Engineer: The target is a nitrogen fixation-related protein from Methanococcus, and the binder is an antibody Fv.

Target: MESLKVAIASTDGVNVNMHFGAATHFLIFEIKDNVAEFLEFRENPTKHIKDHTDRWNYALELLKDCGAIFCSRMGDHPKSVLEGKGMKVVMTENTLKDALKEFLTA

Starting design: VH: QVQLVQSGAEVKKPGASVKVSCKAFGYIFILYAIHWVRQAPGQGLEWVGWIDPLLDITNYAQKFQGRVTMTRDTSISTAYMELSRLRSDDTAVYYCARLNGKYKSLDIWGQGTMVTVSS VL: DIQMTQSPSSVSASVGDRVTIACRASESSEDPFNWYQQRPGKAPQLLIYAADNLESGVPSRFSGSGSGTDFTLTINSLQPEDFATYYCQQYYNGRITFGGGTKLEIK

In silico complex, binder last:
Amino acid sequence: MESLKVAIASTDGVNVNMHFGAATHFLIFEIKDNVAEFLEFRENPTKHIKDHTDRWNYALELLKDCGAIFCSRMGDHPKSVLEGKGMKVVMTENTLKDALKEFLTA
Amino acid sequence: QVQLVQSGAEVKKPGASVKVSCKAFGYIFILYAIHWVRQAPGQGLEWVGWIDPLLDITNYAQKFQGRVTMTRDTSISTAYMELSRLRSDDTAVYYCARLNGKYKSLDIWGQGTMVTVSS
Amino acid sequence: DIQMTQSPSSVSASVGDRVTIACRASESSEDPFNWYQQRPGKAPQLLIYAADNLESGVPSRFSGSGSGTDFTLTINSLQPEDFATYYCQQYYNGRITFGGGTKLEIK
């Protein structure tokens, strides 16, 4: 089975708990053969980018290799752009465990 | 500061079971798979299997399938390996190690737990 | 299953020598290839990851190279603390395979 990278907006590694636009980093997992393996943190320097459009454009480039994004909330415009590029947007406040299990069984 | 600390040495008789613990410090335990690797005296490294603490998924080397059980307690950041129906050729040092998922490398190792199986 | 051939099984060398250790996997993996050092009585330690990257704190006299099925570890200007056993490692389909080890003895 081919692999898929997913990005998760989480501050604690337990819950999906960050708004896409406010996330200072993303947890990157590789999903392959129904296993989700943590790869890395990716830093998102939102406080160093003042323009709102530049901020979410940076996040888009940062996550361009991902096929899915998990966050608690996302604005309509970023969501539309990401979905237009074929990326799945999962808005949830579940634990990482429950969110990933649900994604794997869908 | 990142480290894995294992339980102490064990002496067992053939037919018994042993359960080794591996407590994680200094990192988010549930994000990293824990691998178990053993080394018989004077021998090389032998992979036993892994557990993913987040999803509670395990994968065992075929040699150990049916005799090994890997578990974890996320509330105390601890992984466990239990090996049953022990025999003398299970005498080894058992290591836990953290997998770096990006490089598939074991980047942090526990100090090892000597398990001696003798009649 | 993957076979990993590591050679030589042992080598005796003098301080200052150059030593090369080789590993050959029976199949190529999409995942990175890694090397470990194990000093006597100690746990293994990651030495080189992704074929040619030194782990933090590893001296520059160590280097790695290779791709596909053939990988090498080189120690330039051998030091007394390099007395250890070295293992290569592949990750393939969720399983780890180690080489048989190379015991380096310093004359």

What is the site like?

Analyst: It centers on strands bearing hydrophobic Phe29, Val35, Phe38, Leu39 and Phe41 among charged Glu30, Lys32, Glu37 and Glu40, bordered by loops and a helix carrying Lys97 and Lys101. Binder residues take H: or L: for the heavy or light chain, target residues have no prefix, and numbering is sequential along each chain. All structures and binding changes here are computed predictions, not measurements.

Engineer: What does L:N53K/L:Y91R do?

Analyst: L:Asn53 has no stable target contact, and L:Tyr91 only grazes Glu37. Computed binding goes up, making this the running best. L:Arg91 forms a salt bridge with Glu37, and H:Lys104 now packs against that glutamate, while H:Lys102 loses its packing against Glu40. Since L:Lys53 makes no lasting contact, the new charge pair is the likelier cause, though neither substitution is tested alone.

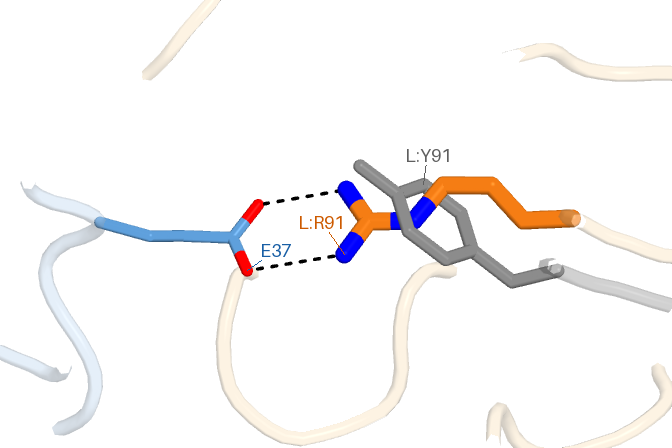
L:Y91R beside Glu37, with the old side chain gray, the new one orange and the target blue. In every panel, a dashed line is a polar contact in that particular model; some don't hold up in repeat predictions, and the text doesn't count them.

Engineer: With those kept, how about H:I28L/H:Y32T/H:W50S?

Analyst: H:Ile28 rests on Phe41 and H:Tyr32 on Phe38, while H:Trp50 brushes Val35. The calculation disfavors this design. H:Leu28 keeps Phe41 and adds Asp12, but H:Thr32 hardly reaches Phe38 and H:Ser50 loses touch. Nearby, H:Ile30 shifts from Val14 to Gly13, and H:Leu31 from Phe41 to Phe29. Replacing aromatic rings with small polar groups probably leaves the hydrophobic surface less well covered.

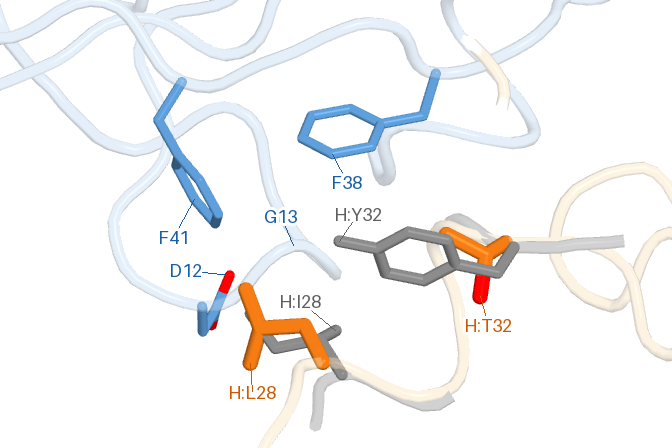
H:I28L/H:Y32T with target Asp12, Gly13, Phe38 and Phe41.

Engineer: And L:F33L/L:A51V/L:G94Y?

Analyst: None of the original residues touches the target consistently. The combination is computed to be favorable and becomes the running best. L:Tyr94 hydrogen-bonds to the Lys32 backbone and lies against Asp33 and Val35, although H:Lys104 loses its salt bridge to Glu30. The other new residues make no steady contact, so the gain plausibly comes from tyrosine reaching surface that glycine cannot, though indirect effects remain possible.

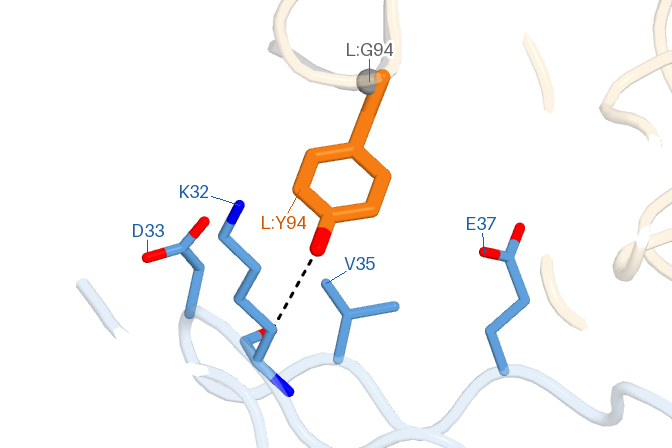
L:G94Y with target Lys32, Asp33, Val35 and Glu37.

Engineer: Building on that, what about H:L31W/H:K104V?

Analyst: H:Leu31 sits against Phe38 and Phe41, and H:Lys104 both packs and pairs its charge with Glu37. Computed binding goes down sharply. No reliable bound structure emerges, so reasons are tentative: tryptophan may crowd the aromatic patch, and valine cannot form a salt bridge.

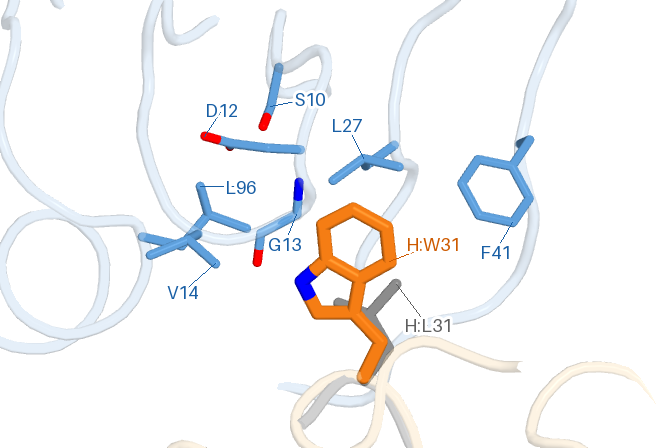
H:L31W overlaid on the earlier pose, near target Val14, Leu27, Phe41 and Leu96.

Engineer: How does H:K104S/L:R91H/L:Y94K fare?

Analyst: H:Lys104 and L:Arg91 both pair with Glu37, while L:Tyr94 contacts Lys32, Asp33 and Val35. The calculation strongly disfavors it. H:Ser104 loses contact, L:His91 only skims Glu37, and the bridge from L:Glu30 to Lys32 disappears. L:Lys94 keeps Val35 and bridges to target Glu30 and Glu37, but apparently cannot make up for the lost interactions.

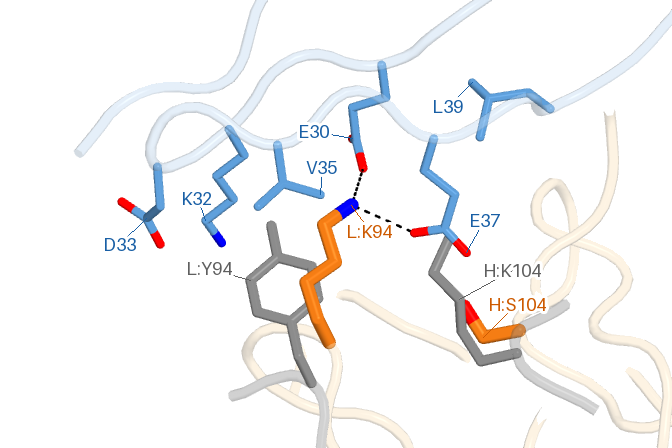
L:Y94K/H:K104S with target Glu30, Lys32, Val35 and Glu37.

Engineer: What happens with H:Y32W/H:L55E/L:Y94E?

Analyst: H:Tyr32 meets Phe38, H:Leu55 lies along Lys97 and Lys101, and L:Tyr94 holds the Lys32 backbone, Asp33 and Val35. This is computed to be very unfavorable, with no dependable pose. Glutamate at L:94 may be repelled by Asp33 and Glu37, but the bulkier tryptophan or lost leucine packing could also matter.

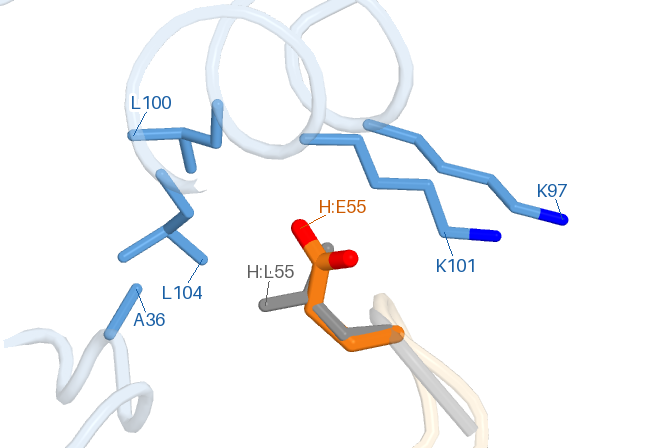
H:L55E overlaid on the earlier pose, near target Ala36, Lys97, Leu100 and Lys101.

Engineer: And H:I57T/H:L99F?

Analyst: H:Ile57 lightly touches Asn34, as H:Leu99 does Glu37. Computed binding is essentially unchanged, so the running best stays. H:Thr57 has no stable contact and H:Phe99 remains marginal, suggesting these positions contribute little. H:Lys104 regains its bridge to Glu30 without evident net benefit.

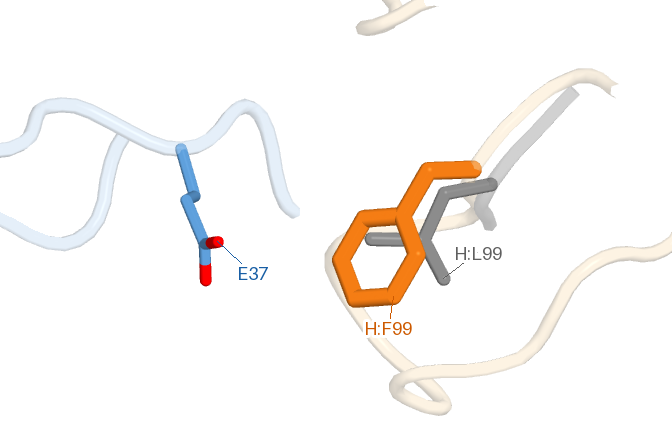
H:L99F beside target Glu37.

Engineer: What about H:I28Y/H:G101S/H:K102F?

Analyst: In the running best, H:Ile28 rests on Gly13, H:Gly101 skims Glu37, Phe38 and Leu39, and H:Lys102 packs against Leu39 while bridging to Glu40. Computed binding goes down. H:Tyr28 reaches Phe41, H:Ser101 and L:Tyr94 press on Glu37, and H:Phe102 keeps Leu39. However, the Glu40 bridge is gone and H:Ile30 leaves Val14, losses that seem to outweigh the added packing.

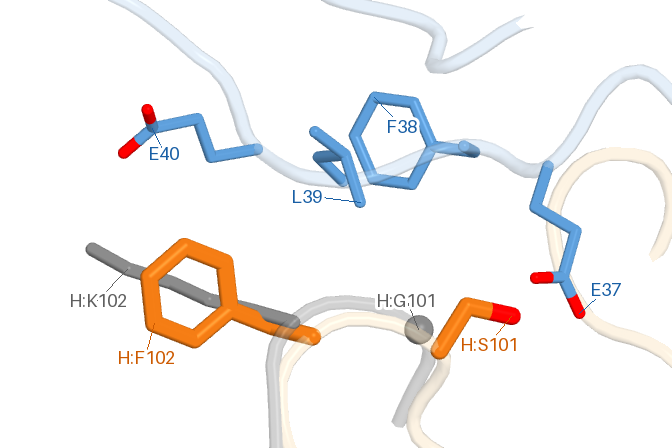
H:G101S/H:K102F with target Glu37, Phe38, Leu39 and Glu40.

Engineer: How does H:Y32F/H:G101Y/L:R91S compare?

Analyst: H:Tyr32 leans on Phe38, H:Gly101 grazes the strand from Glu37 to Leu39, and L:Arg91 pairs with Glu37. The design is heavily disfavored by the calculation, and its placement is uncertain. Serine gives up the charge pair, and tyrosine may not fit where glycine sits.

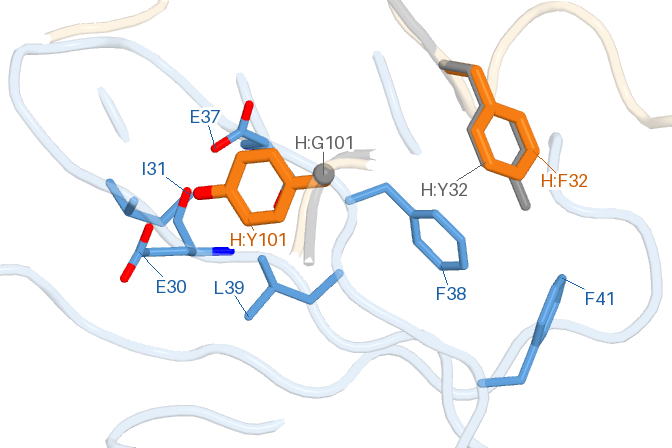
H:Y32F/H:G101Y overlaid on the earlier pose, near target Glu37, Phe38, Leu39 and Phe41.

Engineer: What comes of H:D52F/H:K102V/L:E30Y?

Analyst: H:Asp52 brushes Ala36, H:Lys102 engages Leu39 and Glu40, and L:Glu30 bridges to Lys32. Computed binding goes far down. H:Phe52 only grazes Phe29 and Ala36, H:Val102 retains just Leu39, and L:Tyr30 finds no steady partner. The likely cost is surrendering salt bridges for very little new packing.

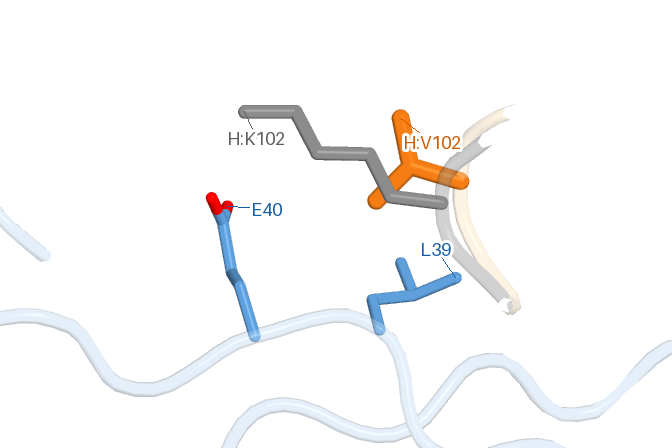
H:K102V with target Leu39 and Glu40.

Engineer: And H:Y32F/H:I57T/L:N93D?

Analyst: H:Tyr32 contacts Phe38, H:Ile57 just reaches Asn34, and L:Asn93 has no regular partner. Computed binding stays about level, and the substitutions are not kept. H:Phe32 still packs against Phe38, suggesting the hydroxyl is dispensable. H:Thr57 loses contact and L:Asp93 sits near the like-charged Asp33, with no clear net penalty.

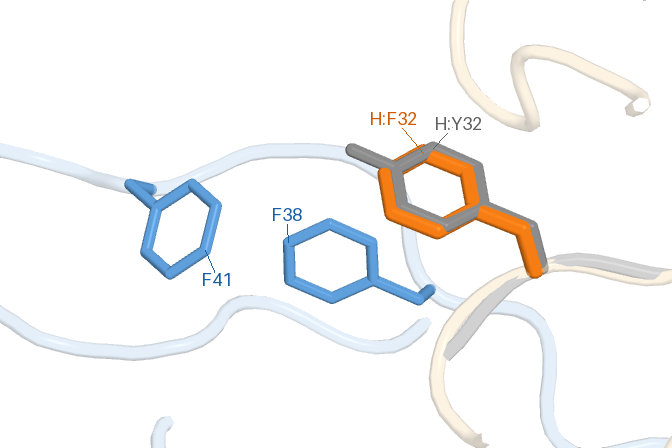
H:Y32F with target Phe38 and Phe41.

Engineer: What does H:L31I/L:Y94R do?

Analyst: H:Leu31 covers Phe38 and Phe41, and L:Tyr94 contacts Lys32, Asp33 and Val35. The calculation shows no real preference, so the running best stands. H:Ile31 packs against Gly13, Phe29 and Phe38, while H:Ile28 gains Asp12 and H:Ile30 loses Val14. L:Arg94 preserves the backbone hydrogen bond and Val35 contact, trading Asp33 for a bridge to Glu37. Gains and losses may simply balance.

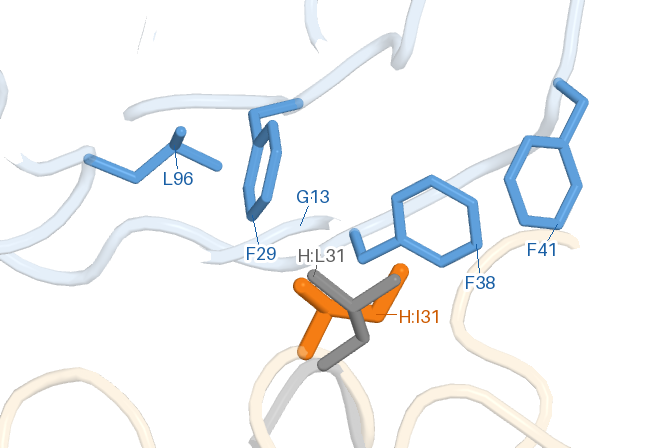
H:L31I with target Gly13, Phe29, Phe38 and Phe41.

Engineer: How about H:G101M/H:K102L/L:R91N?

Analyst: H:Gly101 lies lightly along Glu37 to Leu39, H:Lys102 meets Leu39 and Glu40, and L:Arg91 bridges to Glu37. The set is computed to be highly unfavorable, without a trustworthy pose. Removing positive partners for both glutamates is a plausible cause, as is methionine's bulk.

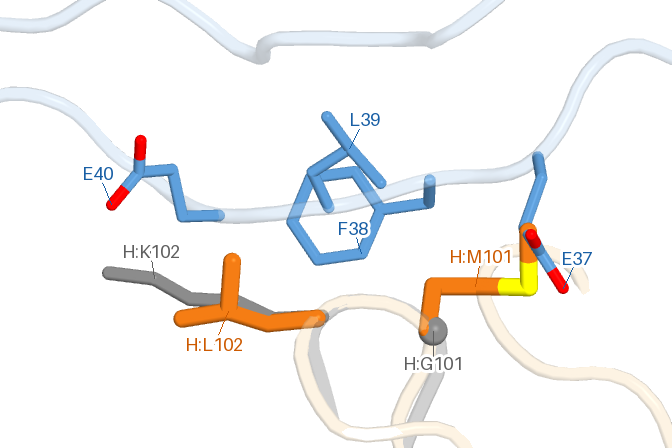
H:G101M/H:K102L overlaid on the earlier pose, along target Glu37 to Glu40.

Engineer: And H:G101K/H:K102W?

Analyst: That replaces the same glycine skirting the strand and the lysine contacting Leu39 and Glu40. Computed binding goes down steeply, and the new contacts cannot be assigned reliably. A lysine one position earlier apparently does not rescue the design, perhaps because the enlarged loop no longer fits.

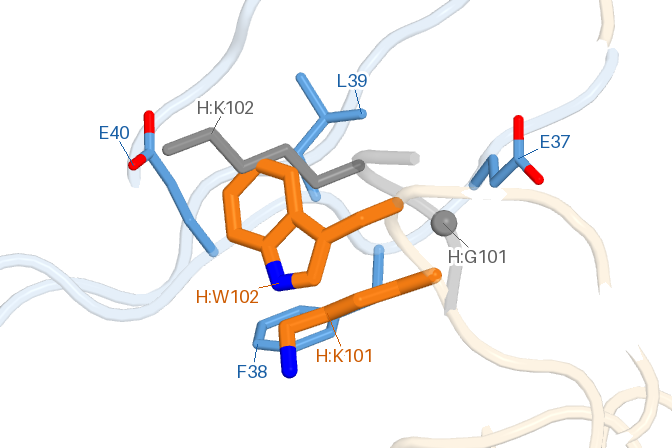
H:G101K/H:K102W with target Glu37, Phe38, Leu39 and Glu40.

Engineer: What about H:L31M/H:G101D?

Analyst: H:Leu31 nestles against Phe38 and Phe41, and H:Gly101 just touches Glu37 to Leu39. The calculation strongly disfavors the pair and gives no convincing pose. Aspartate would add bulk and negative charge near Glu37, though methionine's share of the loss cannot be separated.

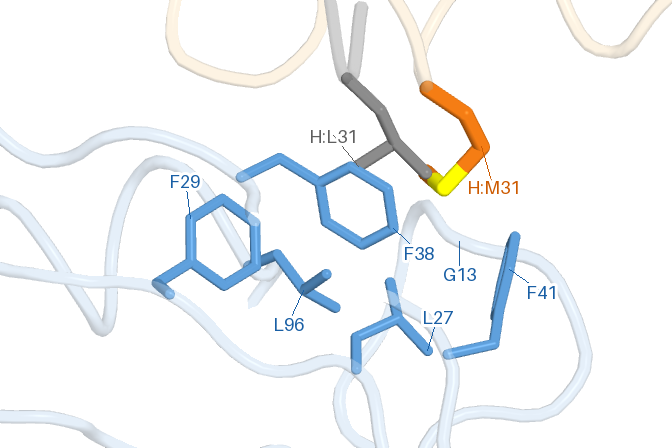
H:L31M with target Leu27, Phe29, Phe38 and Phe41.

Engineer: Which design is best overall?

Analyst: The one carrying L:F33L/L:A51V/L:N53K/L:Y91R/L:G94Y, with the heavy chain unchanged. Its computed binding is far above the start's, and its interface is predicted with confidence.

Final design: VH: QVQLVQSGAEVKKPGASVKVSCKAFGYIFILYAIHWVRQAPGQGLEWVGWIDPLLDITNYAQKFQGRVTMTRDTSISTAYMELSRLRSDDTAVYYCARLNGKYKSLDIWGQGTMVTVSS VL: DIQMTQSPSSVSASVGDRVTIACRASESSEDPLNWYQQRPGKAPQLLIYAVDKLESGVPSRFSGSGSGTDFTLTINSLQPEDFATYYCQQRYNYRITFGGGTKLEIK

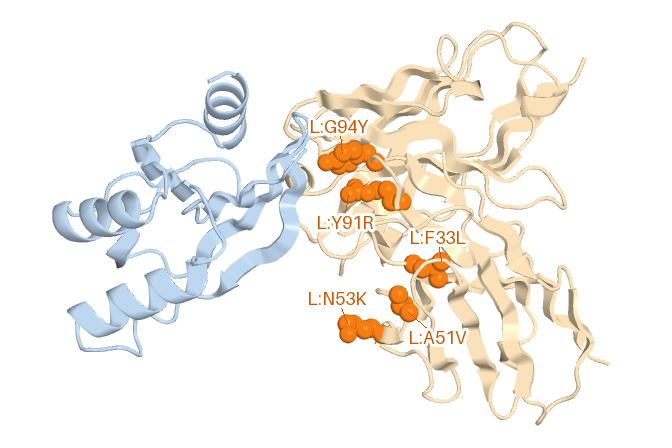
The final complex, with the target pale blue, the binder pale orange and side chains differing from the start as orange spheres.

Engineer: So what does this target want from a binder?

Analyst: The predictions favor matched charges beside hydrophobic packing. L:Arg91 and H:Lys104 supply positive charge to Glu37, H:Lys102 does so to Glu40, and L:Glu30 pairs with Lys32. At L:94, they favor a long side chain that hydrogen-bonds to the Lys32 backbone and covers Val35: tyrosine, or possibly arginine.

The patch around Phe38 appears to suit leucine or isoleucine at H:31 and tyrosine or phenylalanine at H:32. H:Ile28 and H:Ile30 cover Gly13 and Val14, while H:Leu54 and H:Leu55 lie against the helix, though their individual worth is untested.

The predictions argue against removing the salt-bridging residues, shrinking H:32, putting tryptophan at H:31 or H:32, or placing acids near Glu37. They also favor keeping H:Gly101, where room seems limited. Because substitutions always come in groups here, each of these preferences is an inference.